Fitting a Nanobody to a Charged Helical Surface

The site on this bacterial DUF433 domain-containing protein poses a problem of mixed chemistry. Its helices and loops set arginines and carboxylates right beside leucine, methionine and phenylalanine. A binder must cover the nonpolar groups without stranding charged ones away from water or a partner.

Target sequence: MTAELVDAIPLSRDAHGVYRIGGNRVTLDLVVRAFNRGATPEEIAQDFPSLQLPDIYQVIGYYLKHGTELAEYFDRRNREEQQMLEAHREEWSPRGLRERLLARRPNR

Starting nanobody: QVQLVESGGGSVQAGGSLRLSCAASGTFKIINVMGWFRQAPGKEREGVAALLLWNGSPYYADSVKGRFTVSLDNAKNTVYLQMNSLKPEDTALYYCAAVKFDPSDPFDPDEYDYWGQGTQVTVSA

In silico complex, binder last:
Amino acid sequence: MTAELVDAIPLSRDAHGVYRIGGNRVTLDLVVRAFNRGATPEEIAQDFPSLQLPDIYQVIGYYLKHGTELAEYFDRRNREEQQMLEAHREEWSPRGLRERLLARRPNR
Amino acid sequence: QVQLVESGGGSVQAGGSLRLSCAASGTFKIINVMGWFRQAPGKEREGVAALLLWNGSPYYADSVKGRFTVSLDNAKNTVYLQMNSLKPEDTALYYCAAVKFDPSDPFDPDEYDYWGQGTQVTVSA
């Protein structure tokens, strides 16, 4: 009888542990970052047109209610993103590639 | 939605300094990363600097490390590129760019959604 008054939060976790809105390309991180910088849900919907406005409100409401529990998630995501950006850039740079080639000696 | 306007370009002698500005209008709050790119005549556009707007972390191309500094004035919705110890090799058309998603490579121009028109920097020997 009361099940009709309860909606699931439109967050899904992908295979890498990343929360996304409704399986969308848009992550929880991007919505929360925009919100914390002062964007309204309406501005977010305008600039991420694949999102539905009710879903944005539900996700922000969830964030506001559970911010402490989500803090470790955001910290981990931040560390993983920065590690990926630094590793990717070093691997593909001309200097990084040269250093990897020179470092392929047995004692490295 | 987001419009970017560069300014601050000009001509200087080698060893000089310039400060480029990138003023953003529109929904600046949804921008995740700002990047500076440059294109010299006959060359491909290359990444110079990037700034993660949500935590302030800067990234620089090796060719400009220690000489260039990227920063944000959040109150003015403006990102700056301070260029010191300029060399003739730094002569190029400089672009600012922005993206609302997470780039896997902040120096890949194909990852950026919004672009300014560019501002010319000329460094004479």

Residues are numbered sequentially along each chain, with no antibody numbering scheme. All structures and effects on binding described here are computed, and none has been measured. Each mutant is made from, and compared with, the best design so far, called the baseline; mutations are always in the binder.

1. I30T changes a CDR1 isoleucine that packs against target Asp47 and Phe48. The mutation is predicted to stabilize the complex, and the mutant becomes the baseline. Thr30 lies against target Ala34, Ile44 and Asp47 and hydrogen bonds to the aspartate. Threonine probably suits this spot because it keeps a compact, branched shape while offering the carboxylate a hydroxyl.

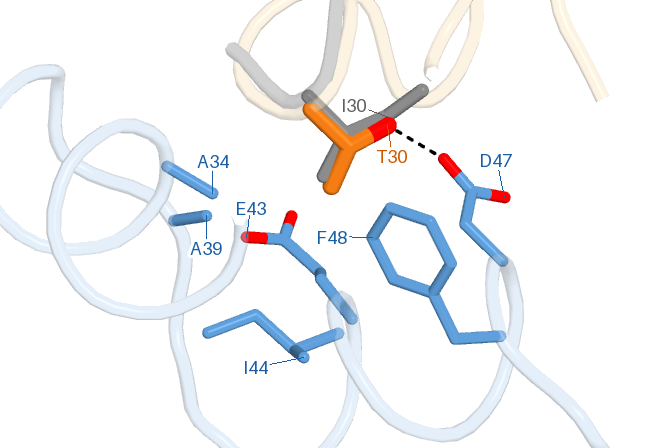
I30T beside target Ala34, Ile44, Asp47 and Phe48, with the old side chain gray, the new one orange and target residues blue. Here and below, any dashes link polar atoms that lie close in one sampled model; only those that persist from model to model count as bonds in the text.

2. F101R replaces a CDR3 ring that rests on target Arg25, Val26, Leu30 and Phe48. The predicted effect is destabilizing, so Phe101 stays. Arg101 only grazes target Leu30. A flexible, charged chain is presumably a poor substitute for a broad hydrophobic face on this largely nonpolar patch.

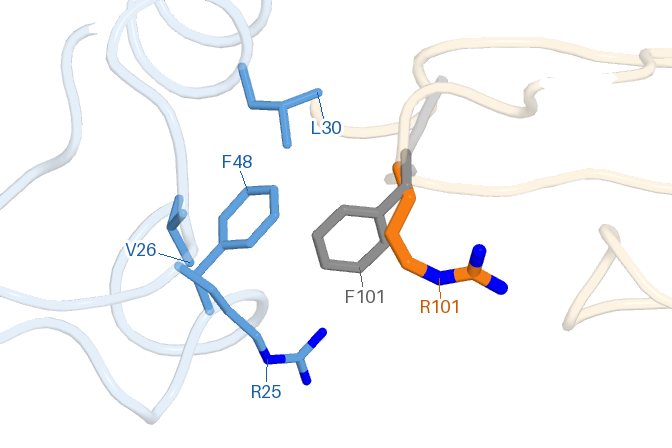
F101R with target Arg25, Val26, Leu30 and Phe48.

3. In CDR1, N32F alters an asparagine that touches target Leu30 and hydrogen bonds to target Arg33. This mutation is predicted to destabilize the complex greatly and is discarded. Phe32 contacts target Leu30, Arg33 and Glu81, but the hydrogen bond is gone and the nanobody shifts its pose. The ring may be too bulky for the space, and it cannot replace the amide as a partner for arginine.

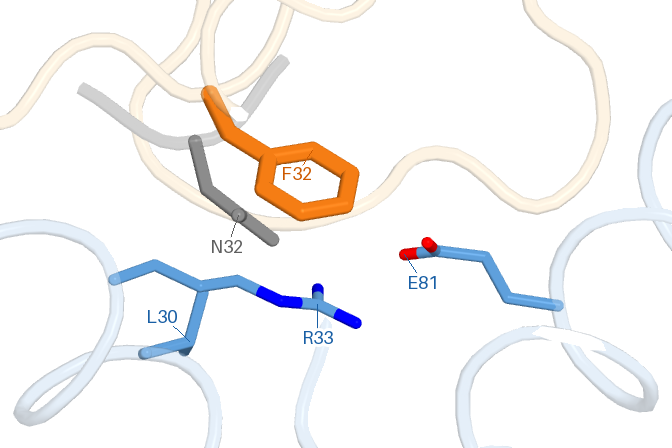
N32F with target Leu30, Arg33 and Glu81.

4. N55F changes a CDR2 residue that only brushes target Gln82. A large predicted destabilization follows, and Asn55 is retained. Phe55 packs against target Asn78, while binder Lys29 gains a salt bridge to target Glu43 and binder Gln1 loses a backbone hydrogen bond to target Asp47. These contacts do not explain so large a penalty, though a hydrophobic ring may be ill suited to such polar neighbors.

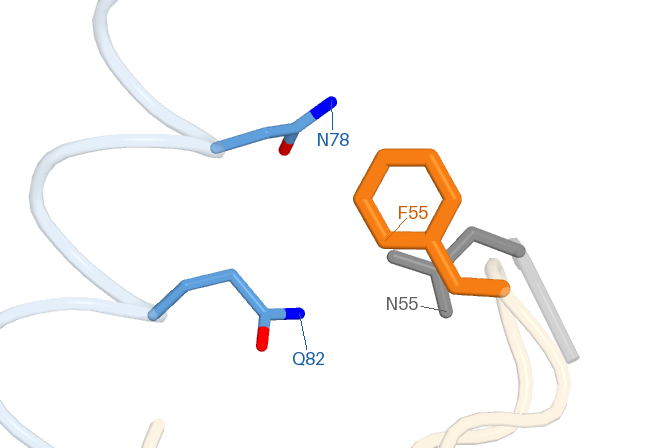
N55F with target Asn78 and Gln82.

5. F101H exchanges the ring lying on target Arg25, Val26, Leu30 and Phe48 for an imidazole. The complex is predicted to be less stable, and the baseline stands. Like arginine, histidine keeps only a glancing contact with target Leu30. The two results suggest that this patch needs the size and hydrophobicity of phenylalanine, which a smaller, polar ring cannot supply.

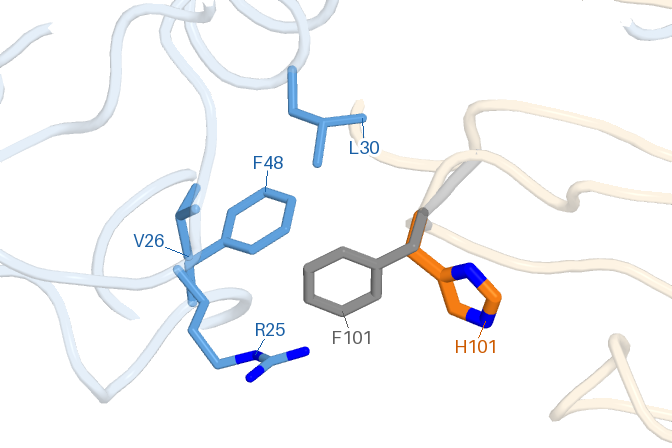
F101H with target Arg25, Val26, Leu30 and Phe48.

6. Y59W enlarges a CDR2 aromatic residue that sits against target Leu85. It is predicted to destabilize the complex and is not kept. Trp59 touches the same leucine, so the extra bulk finds no new partner. The Gln1 hydrogen bond to target Asp47 disappears, as it does in several unrelated mutants, leaving the cause unclear.

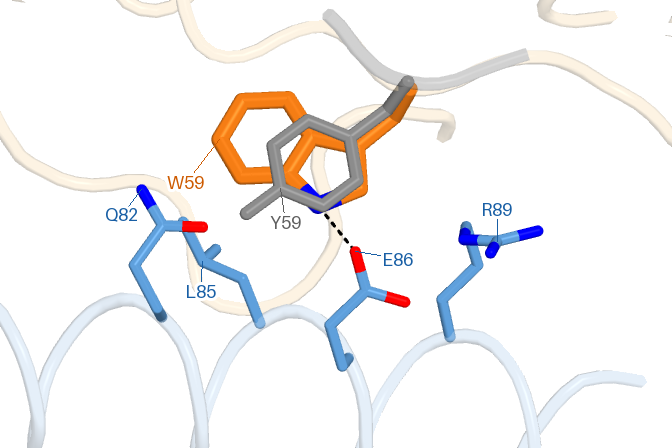
Y59W with target Gln82, Leu85, Glu86 and Arg89.

7. S104Q lengthens a CDR3 serine that lies just within reach of target Leu85 and His88. Predicted stability is essentially unchanged, and the serine remains. Gln104 extends to target Met84, but this added packing apparently counts for little.

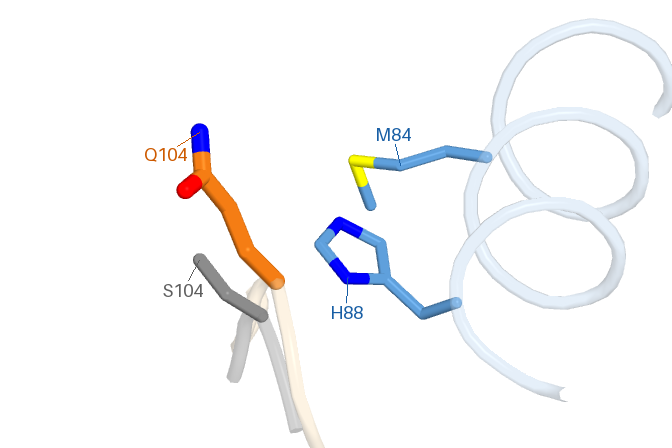
S104Q with target Met84 and His88.

8. T30N replaces the threonine that nestles against target Ala34 and Ile44 and hydrogen bonds to target Asp47. The mutation is predicted to destabilize the complex severely, so Thr30 stays. No reliable binding pose emerges from which to read new contacts. Isoleucine and threonine both branch at the β-carbon and asparagine does not, which suggests that shape and some nonpolar surface matter here as well as hydrogen bonding.

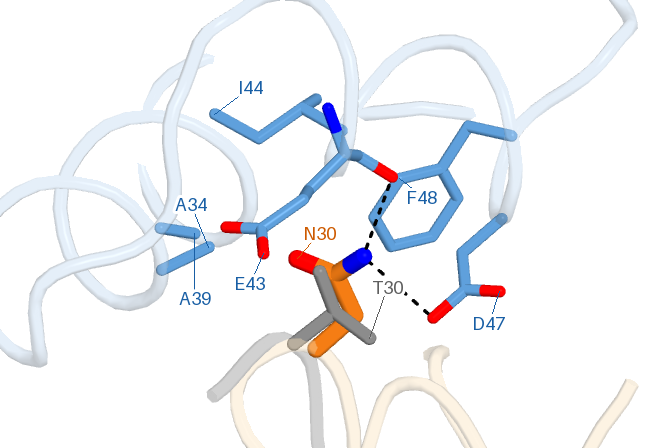
T30N with target Ala34, Ile44, Asp47 and Phe48.

9. D102E/S104M changes two CDR3 residues. Asp102 forms a salt bridge with target Arg33 but lies near the like charge of target Glu81, and Ser104 skims target Leu85 and His88. Together the mutations are predicted to stabilize the complex, and both enter the baseline. Glu102 forms a salt bridge with target Arg77, hydrogen bonds to target Thr27 and packs on target Leu30, although it now approaches target Asp29. Met104 meets target Met84 and Trp92. The longer acid may reach better partners and the methionine may cover nonpolar surface, but this mutant cannot separate their contributions.

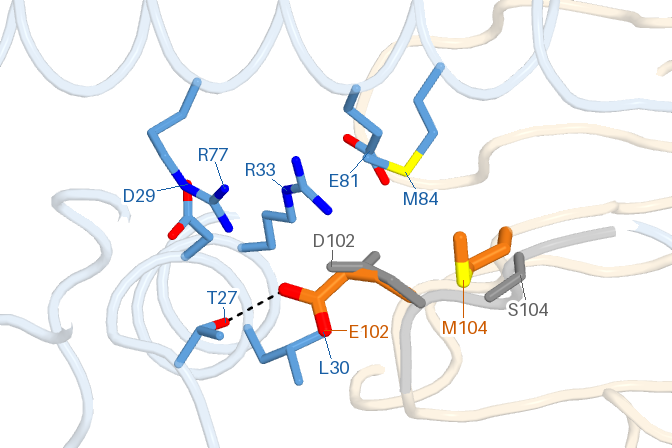
D102E/S104M with target Thr27, Asp29, Leu30, Arg33, Arg77, Glu81 and Met84.

10. P106L replaces a CDR3 proline that packs against target Leu85. The change is predicted to stabilize the complex and is carried forward. Leu106 contacts the same residue, and binder Met104 now also reaches target Leu101. A larger aliphatic group may cover the target leucine better, or removing the proline ring may let the loop settle more comfortably.

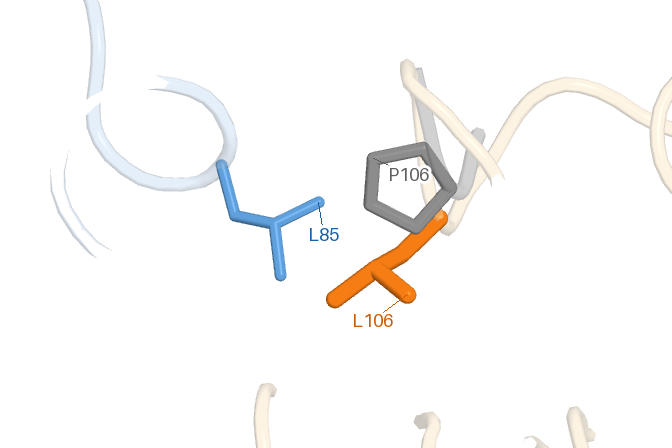
P106L with target Leu85.

11. E102L substitutes a hydrocarbon for the glutamate that engages target Thr27, Leu30 and Arg77 near Asp29. Strong destabilization is predicted, and Glu102 is retained. Leu102 lies instead against target Glu81, Met84 and Leu85, and binder Asn32 loses its contacts with target Leu30 and Arg33. Aspartate and glutamate each find an arginine from this position, so the carboxylate probably anchors the loop in a way that packing cannot, despite the acids nearby.

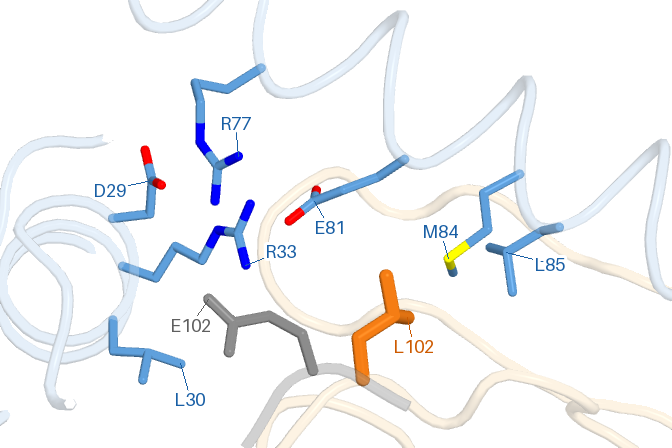
E102L with target Asp29, Leu30, Arg33, Arg77, Glu81, Met84 and Leu85.

12. T27H/L106I alters the binder's CDR1 Thr27, which hydrogen bonds to target Asp47, and its Leu106, which rests on target Leu85. The pair is predicted to leave stability about the same, and neither is adopted. His27 hydrogen bonds to both Gln46 and Asp47 of the target, and Ile106 stays on Leu85. Meanwhile, binder Phe101 loses touch with target Val26, and binder Met104 with target Leu101. Both substitutions may simply preserve the old roles, or a gain may offset a loss.

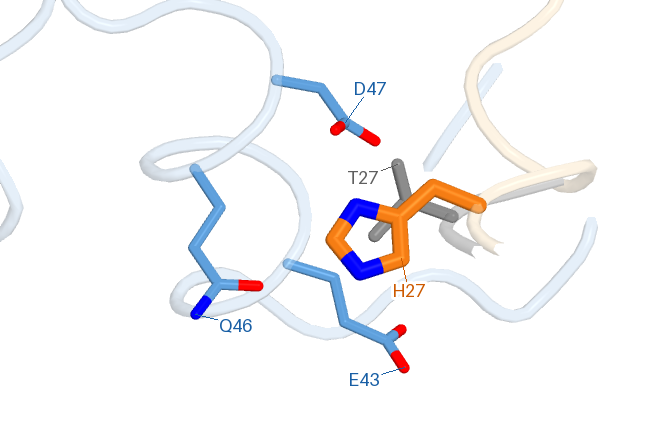
T27H with target Glu43, Gln46 and Asp47.

13. L52Q puts an amide in place of a CDR2 leucine that contacts target Leu85. The predicted effect is neutral, so the baseline keeps leucine. Gln52 hydrogen bonds to target Glu81 instead. With nonpolar and acidic neighbors both in reach, this position seems able to trade one interaction for another of similar worth.

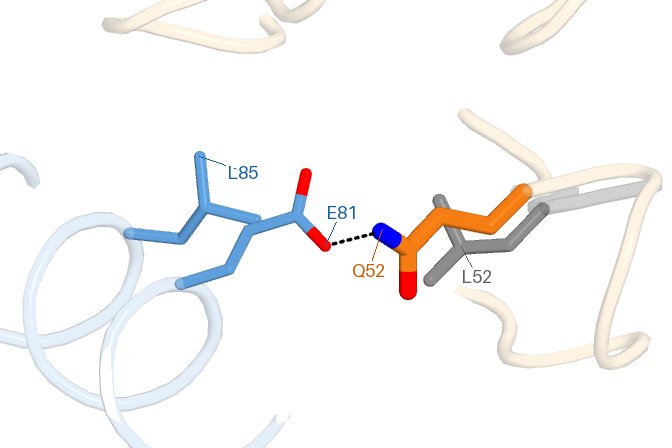
L52Q with target Glu81 and Leu85.

14. D108E extends a CDR3 aspartate that has no lasting contact with the target. No appreciable change in stability is predicted, and Asp108 stays. Glu108 also finds no steady partner, which probably accounts for the result. Elsewhere, target Arg89 gains a salt bridge with binder Asp62 but also comes near the like charge of binder Lys65.

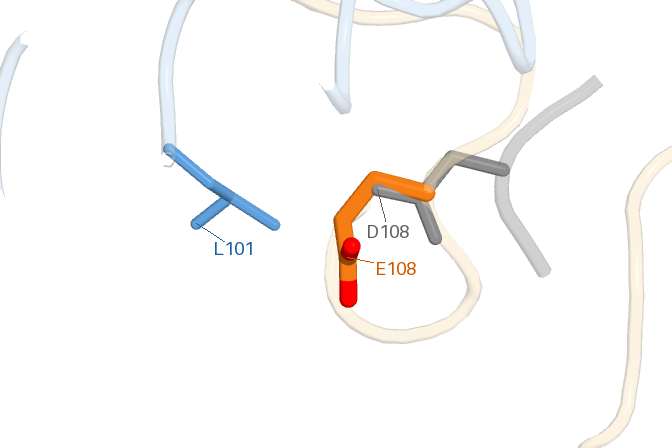
D108E with target Leu101.

15. E111D shortens a CDR3 glutamate that forms a salt bridge with target Arg105. The complex is predicted to be about as stable as before, and the baseline is unchanged. Asp111 makes no persistent contact, and binder Met104 slips off target Met84. The lost ion pair evidently adds little, perhaps because water competes for both charges.

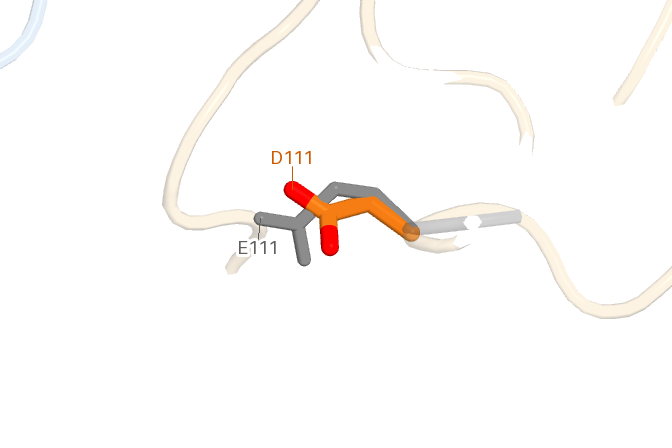
E111D, with the old binder laid onto the new pose and no target residue close enough to be drawn.

16. M104R introduces a charge where methionine packs against target Met84 and Leu101. This is predicted to make little difference to stability, and Met104 is kept. The new arginine only skims target Met84, Leu85 and His88. Since the methionine's packing can be lost so cheaply, and glutamine earlier matched serine, position 104 appears tolerant. By inference, D102E is the likelier source of the gain in mutant 9, although it is never tested alone.

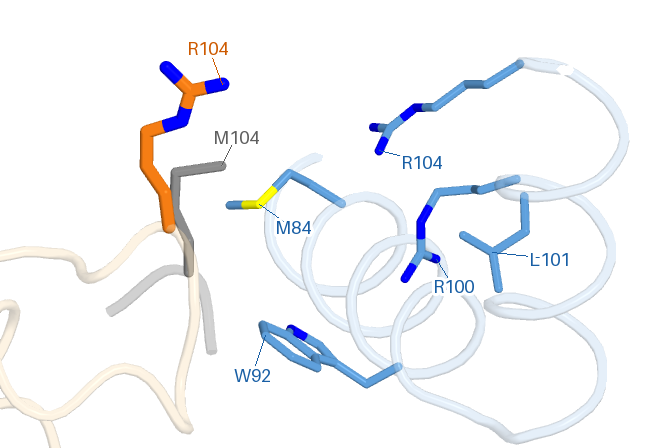
M104R with target Met84, Trp92, Arg100, Leu101 and Arg104.

The best design is mutant 10, which carries I30T/D102E/S104M/P106L. It is predicted to form a much more stable complex than the starting nanobody, and its interface is modelled with confidence.

Final nanobody: QVQLVESGGGSVQAGGSLRLSCAASGTFKTINVMGWFRQAPGKEREGVAALLLWNGSPYYADSVKGRFTVSLDNAKNTVYLQMNSLKPEDTALYYCAAVKFEPMDLFDPDEYDYWGQGTQVTVSA

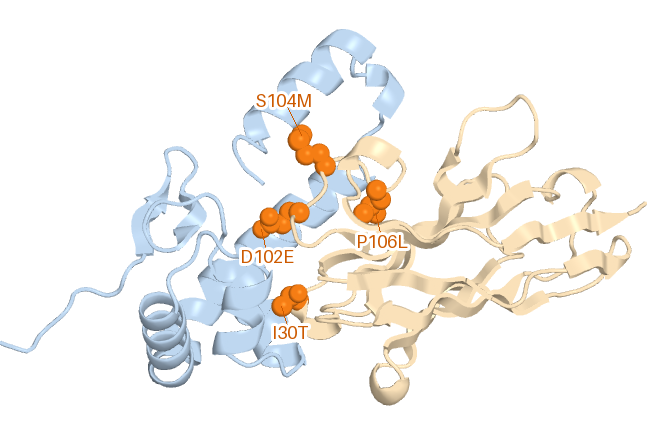
The final complex, with the target pale blue, the binder pale orange and the side chains that differ from the start shown as orange spheres.

For this target, the predictions favor an interface carried by CDR1 and CDR3, with each side chain matched to its immediate neighbors. In CDR1, they favor a small, branched hydrogen bond donor at position 30, where threonine fits between target Ala34, Ile44 and Asp47, and a compact amide at 32 for target Arg33. In CDR3, they favor phenylalanine at 101 on the patch around target Val26, Leu30 and Phe48, an acid at 102 that reaches a target arginine, and an aliphatic residue such as leucine at 106 against target Leu85. Binder positions 52, 104, 108 and 111 accept the substitutions tried with little predicted effect.

The changes to avoid, by the same predictions, are asparagine at 30, polar or charged replacements at 101, loss of the carboxylate at 102, and larger aromatic groups at 32, 55 and 59. New packing is not enough in itself, and it appears a poor exchange when it costs the polar interactions at 32 or 102.